Designing an antibody Fv against a bacterial HicB-like antitoxin domain

Target sequence: MTRYLILLEQTEAGFAVQVPDLAISAHGENIEAAKQAATDAIRINLEAYQEAGQQVPAEQAISTHLENPDFKDLLFAFIAA

Starting heavy and light chains, each numbered sequentially: VH: QVQLVQSGAEVKKPGSSVKVSCKASGGTSSFIATSWVRQAPGQGLEWMGWIFPDDGITNYAQKFQGRVIITADESSNTAYMELNSLKSEDTAVYYCAKGLLRPFSGDTYVNTGALGIWGQGTMVTVSS VL: DIVLTQTPLSLPVSLGDQASISCRSSQSLLSSRGNNYLHWYLQKPGQSPKLLIYKASNRLSGVPDRFSGSGSGTDFTLKISRVEAEDLGVYFCSQSFVSSDGTFGAGTKLELK

All structures and binding effects here are computational predictions, with no experimental measurements behind them.

1. Light R33N is predicted to be very damaging. In CDR-L1, the arginine forms a salt bridge with target E9, hydrogen bonds to the D70 backbone and lies against D73 and L74. Asparagine keeps only target D73, suggesting that this acidic patch favors a long, positive side chain.

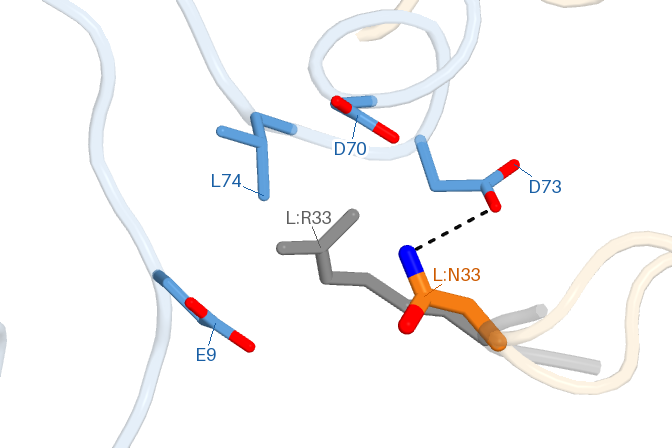
Light R33N near target E9, D70, D73 and L74, with the old side chain gray, the new one orange and target residues blue. Dashes in these pictures mark polar contacts in a single prediction; only those that persist from model to model count as bonds in the text.

2. A variant with heavy D54S, D55H and I57V and light S99N ranks lower than the working design, still the starting sequence. In CDR-H2, S54 loses target I62, and H55 trades hydrogen bonds with target I62 and S63 for packing against I62 and F78. Heavy V57 retains target A61, while light N99 moves against target E67. No single mutation can be blamed.

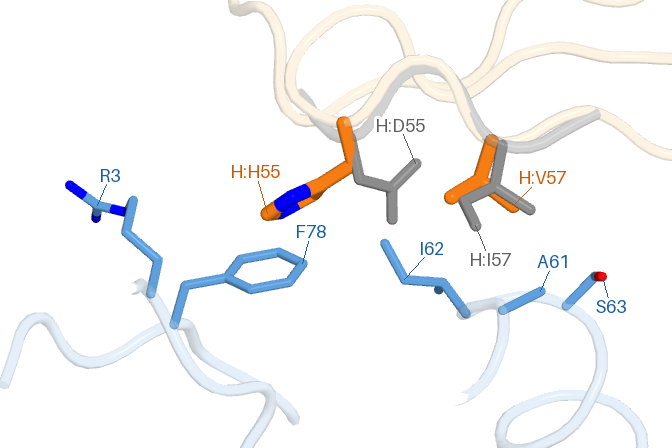
Heavy D55H and I57V near target A61, I62, S63 and F78, with the old binder overlaid on the new pose.

3. Heavy W50Y with V110W is predicted to be tolerated. Y50 largely gives up contact with target E67, which gains a hydrogen bond from light S99. Heavy W110 rests against target L75 just as valine did, so the extra bulk finds no new partner. Neither mutation is kept.

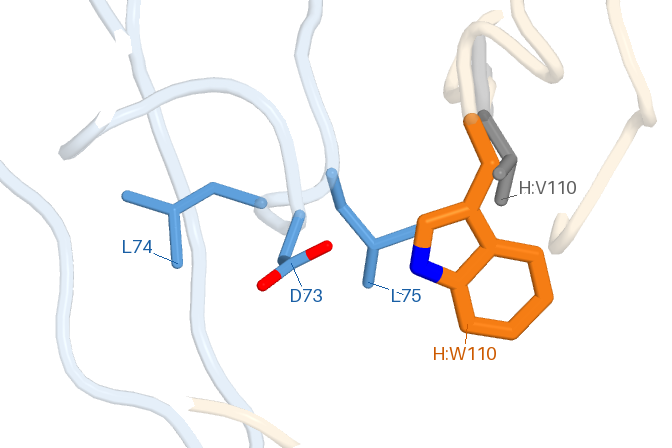
Heavy V110W beside target D73, L74 and L75.

4. Pairing heavy D55S with light N35D leaves the ranking about level, and the working design stays. Serine preserves a hydrogen bond to target S63 but drops the backbone bonds. Light D35 loses target D73, plausibly through charge repulsion. New contacts from heavy F31 to target I62, S63 and L66 may compensate.

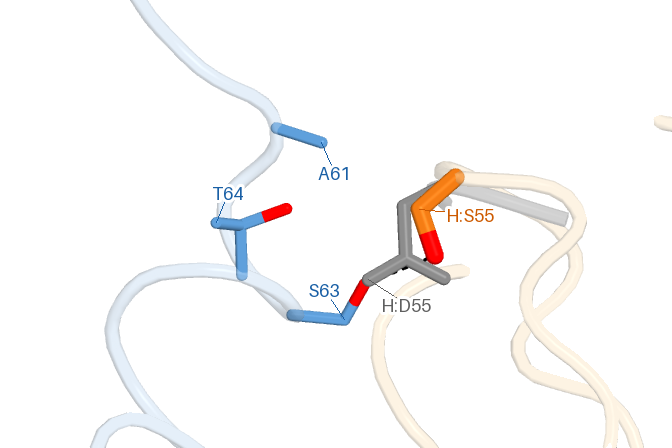
Heavy D55S near target A61, S63 and T64, with the old binder overlaid on the new pose.

5. Together, heavy D54P and L101F and light S32T and Y37N rank far lower. Light Y37 lay against target K72 and hydrogen bonded to its backbone and to D73, whereas the shorter asparagine only grazes D73. Heavy P54 loosens contact with target I62, heavy F101 retains target F76, and light T32 makes no lasting contact. Losing the tyrosine is a plausible cause, though it is not isolated.

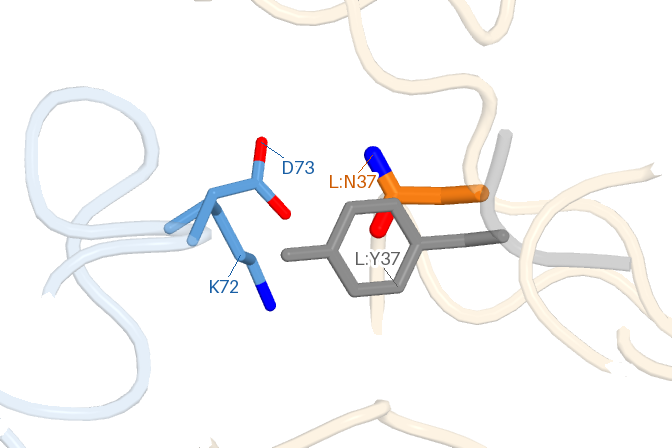
Light Y37N beside target K72 and D73.

6. Heavy F104Y plus light Y37F is predicted to be tolerated, and is not carried forward. Heavy Y104 keeps the same target neighbors, F15, I31 and L75. Light F37 cannot make the hydroxyl's hydrogen bonds but still lies against target K72, while light F97 gains a backbone bond to that residue. The ring at light 37 may matter more than its hydroxyl.

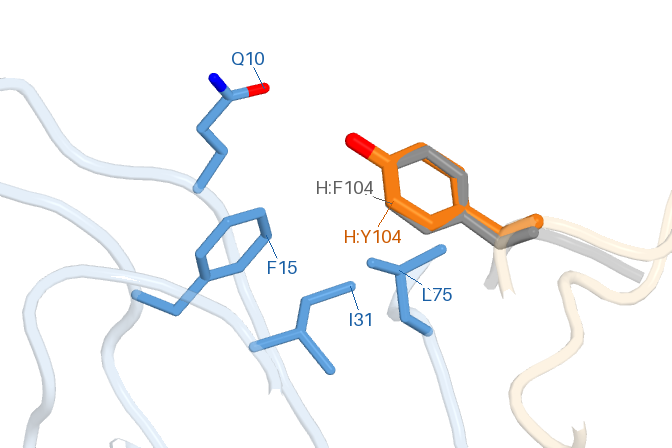
Heavy F104Y among target Q10, F15, I31 and L75.

7. Combining heavy D55G with light N35Y, Y37W and F97M is predicted to be strongly damaging. Glycine removes the heavy 55 contacts with target A61, I62 and S63. Light Y35 touches target D73 without its former hydrogen bond, and light W37 binds D73 but leaves K72, although light M97 makes a backbone bond there. The larger rings may fit poorly, but their effect cannot be separated from the glycine's.

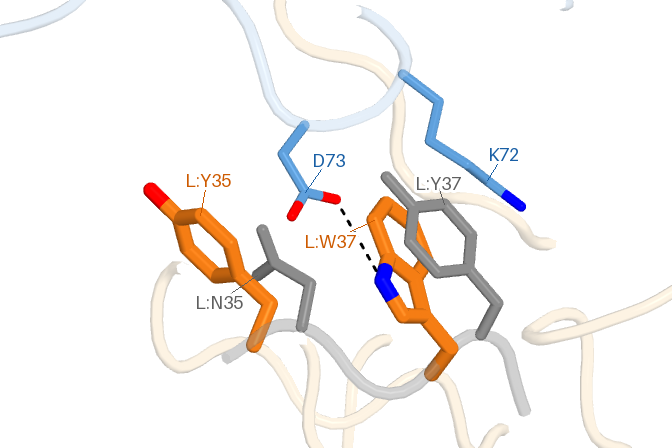
Light Y37W and N35Y beside target K72 and D73.

8. With heavy I32V, T108D and Y109S and light F97W, the design ranks far lower. No reliable binding arrangement emerges, so the new contacts cannot be read. Previously, heavy T108 in CDR-H3 hydrogen bonded to target K35 and touched L75, and heavy Y109 paired backbones with the target strand at F76. Disturbing that pairing is one possible explanation.

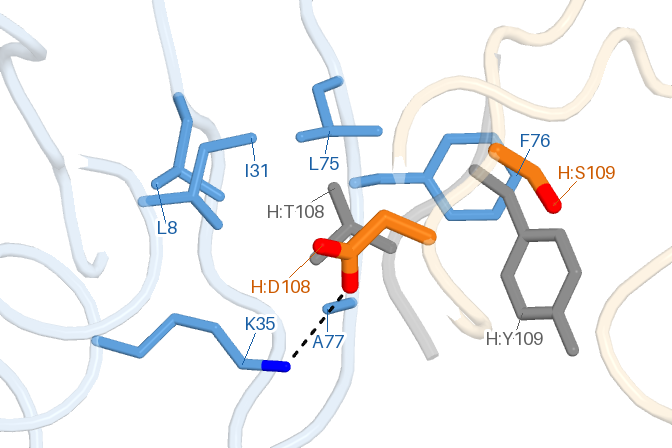
Heavy T108D and Y109S with target K35, L75, F76 and A77.

9. Heavy N111R is predicted to be advantageous and enters the working design. Asparagine only brushed target F76. Arginine extends from CDR-H3 along target L66, K72 and F76 and hydrogen bonds to the backbone of L66, F71 and K72. Its long stem probably suits the nonpolar surface while its tip donates bonds to backbone carbonyls. As the only mutation, it earns the credit.

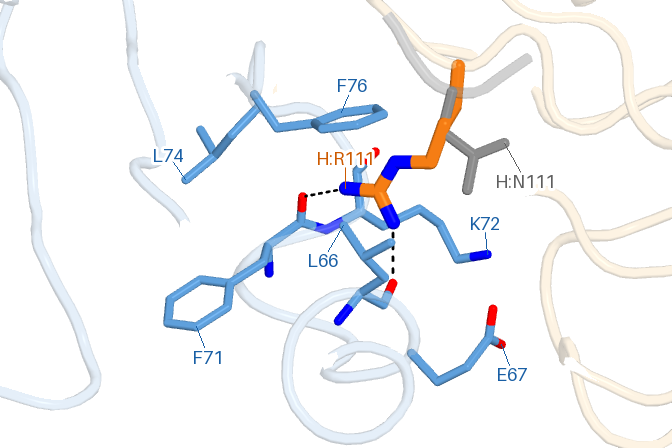
Heavy N111R among target L66, F71, K72 and F76.

10. Heavy F52W with V110E ranks higher, and both are kept. Tryptophan covers helical target residues S63, L66 and E67 as phenylalanine did, and adds a hydrogen bond to E67, presumably from its ring NH. Heavy E110 still touches target L75. The new bond is an appealing explanation, but either mutation could contribute.

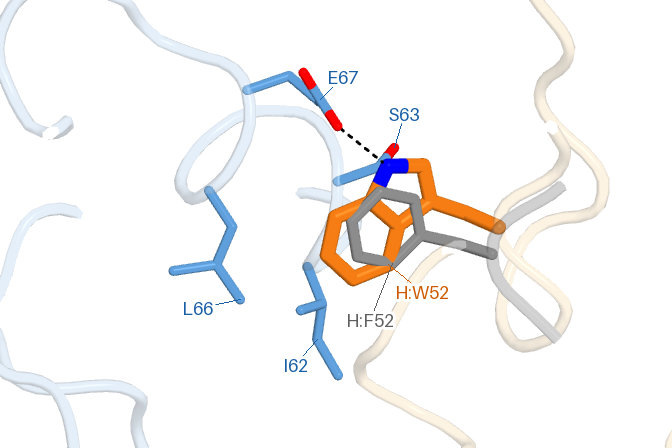
Heavy F52W beside target I62, S63, L66 and E67.

11. The set of heavy S30P, W52Y and F104I and light R33K is predicted to be advantageous, giving a new working design. Heavy Y52 preserves the helix contacts and the bond to target E67. Light K33 keeps the salt bridge to target E9 but releases D70 and L74. Heavy I104 retains only target L75, and heavy 30 stays clear of the target. These contacts do not explain the gain.

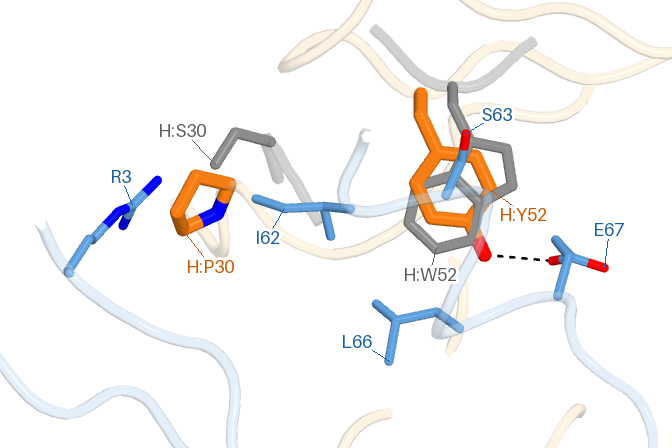
Heavy W52Y and S30P with target R3, I62, S63, L66 and E67.

12. Heavy T108L and Y109Q, joined by light K33H and F97Y, rank lower. Heavy L108 adds contact with target L8 and F76 but forfeits the hydrogen bond to K35, while heavy Q109 maintains the backbone pairing. Light H33 replaces the salt bridge to target E9 with hydrogen bonds to E9 and D73, and light Y97 loses its backbone bond to target K72. The added packing may not offset these losses.

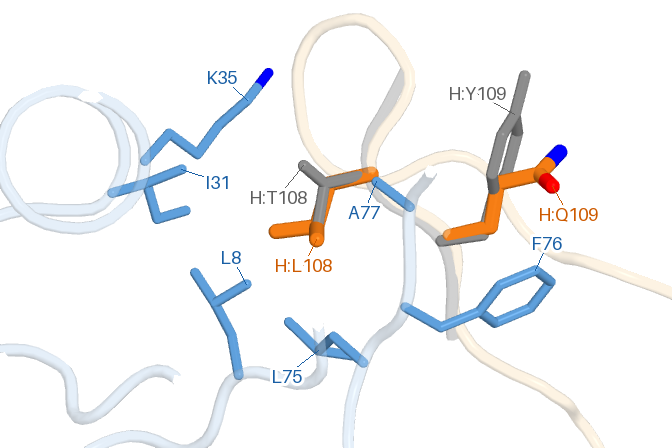
Heavy T108L and Y109Q with target L8, I31, K35, L75 and F76.

13. The prediction for heavy Y109E with R111I is that the pair is damaging. E109 keeps its backbone bond with target F76 but no longer lies against that residue. Heavy I111 still touches target L66 and F76, yet its side chain cannot hydrogen bond to the L66 and F71 backbone. This fits the value of arginine seen in variant 9, although both mutations remove something.

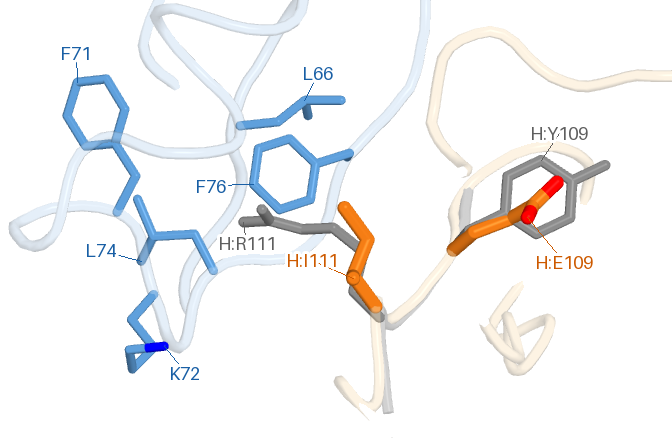
Heavy R111I and Y109E near target L66, F71, K72 and F76.

14. Heavy D107Q with light N35K ranks about the same, leaving the working design unchanged. Heavy Q107 gives up a salt bridge to target K35, and light K35 gives up a hydrogen bond to target D73. Neither link appears essential, perhaps because other binder residues also engage these partners.

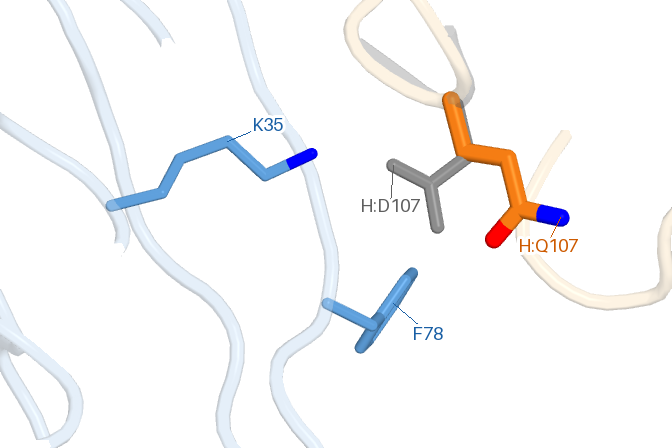
Heavy D107Q near target K35 and F78.

15. Heavy Y52S is predicted to be damaging. Tyrosine spanned target S63, L66 and E67 and hydrogen bonded to E67, but serine only skims S63. A hydroxyl alone is apparently insufficient without a ring to cover the helix and provide reach.

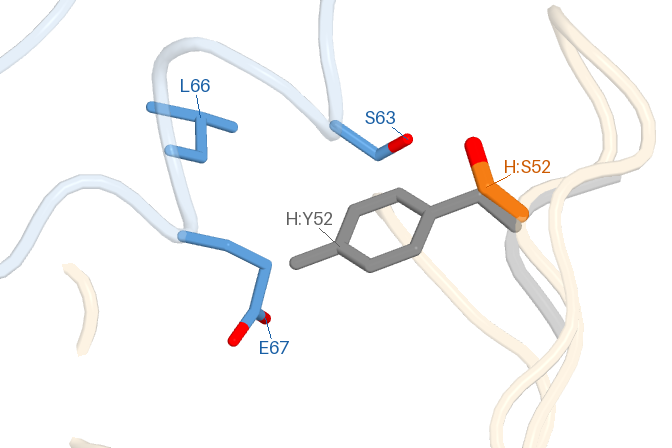
Heavy Y52S beside target S63, L66 and E67.

The best design overall is variant 11, which ranks far higher than the start and has a confidently predicted interface. It carries heavy S30P, F52Y, F104I, V110E and N111R, and light R33K.

Final sequence: VH: QVQLVQSGAEVKKPGSSVKVSCKASGGTSPFIATSWVRQAPGQGLEWMGWIYPDDGITNYAQKFQGRVIITADESSNTAYMELNSLKSEDTAVYYCAKGLLRPISGDTYERTGALGIWGQGTMVTVSS VL: DIVLTQTPLSLPVSLGDQASISCRSSQSLLSSKGNNYLHWYLQKPGQSPKLLIYKASNRLSGVPDRFSGSGSGTDFTLKISRVEAEDLGVYFCSQSFVSSDGTFGAGTKLELK

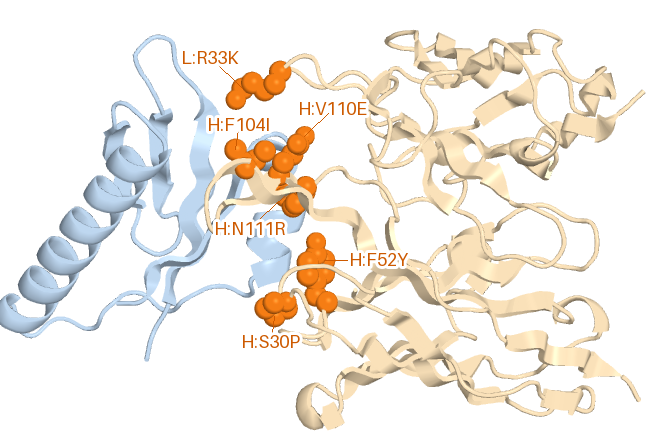
The final complex, with the target pale blue, the binder pale orange and side chains that differ from the start as orange spheres.

Against this target, the predictions favor arginine at heavy 111, reaching past target L66 and F76 to bond with the backbone, and an aromatic at heavy 52, ideally able to donate a hydrogen bond to target E67. They favor arginine or lysine at light 33, facing target E9, and tyrosine or phenylalanine at light 37, against target K72. With less certainty, they support keeping heavy T108 and Y109 along the target strand at L75 and F76, and aspartate or serine at heavy 55 for target S63.

Heavy 104 and 110 accept varied side chains beside target L75. The clearest things to avoid are short replacements at light 33 and heavy 52, each predicted to be damaging on its own.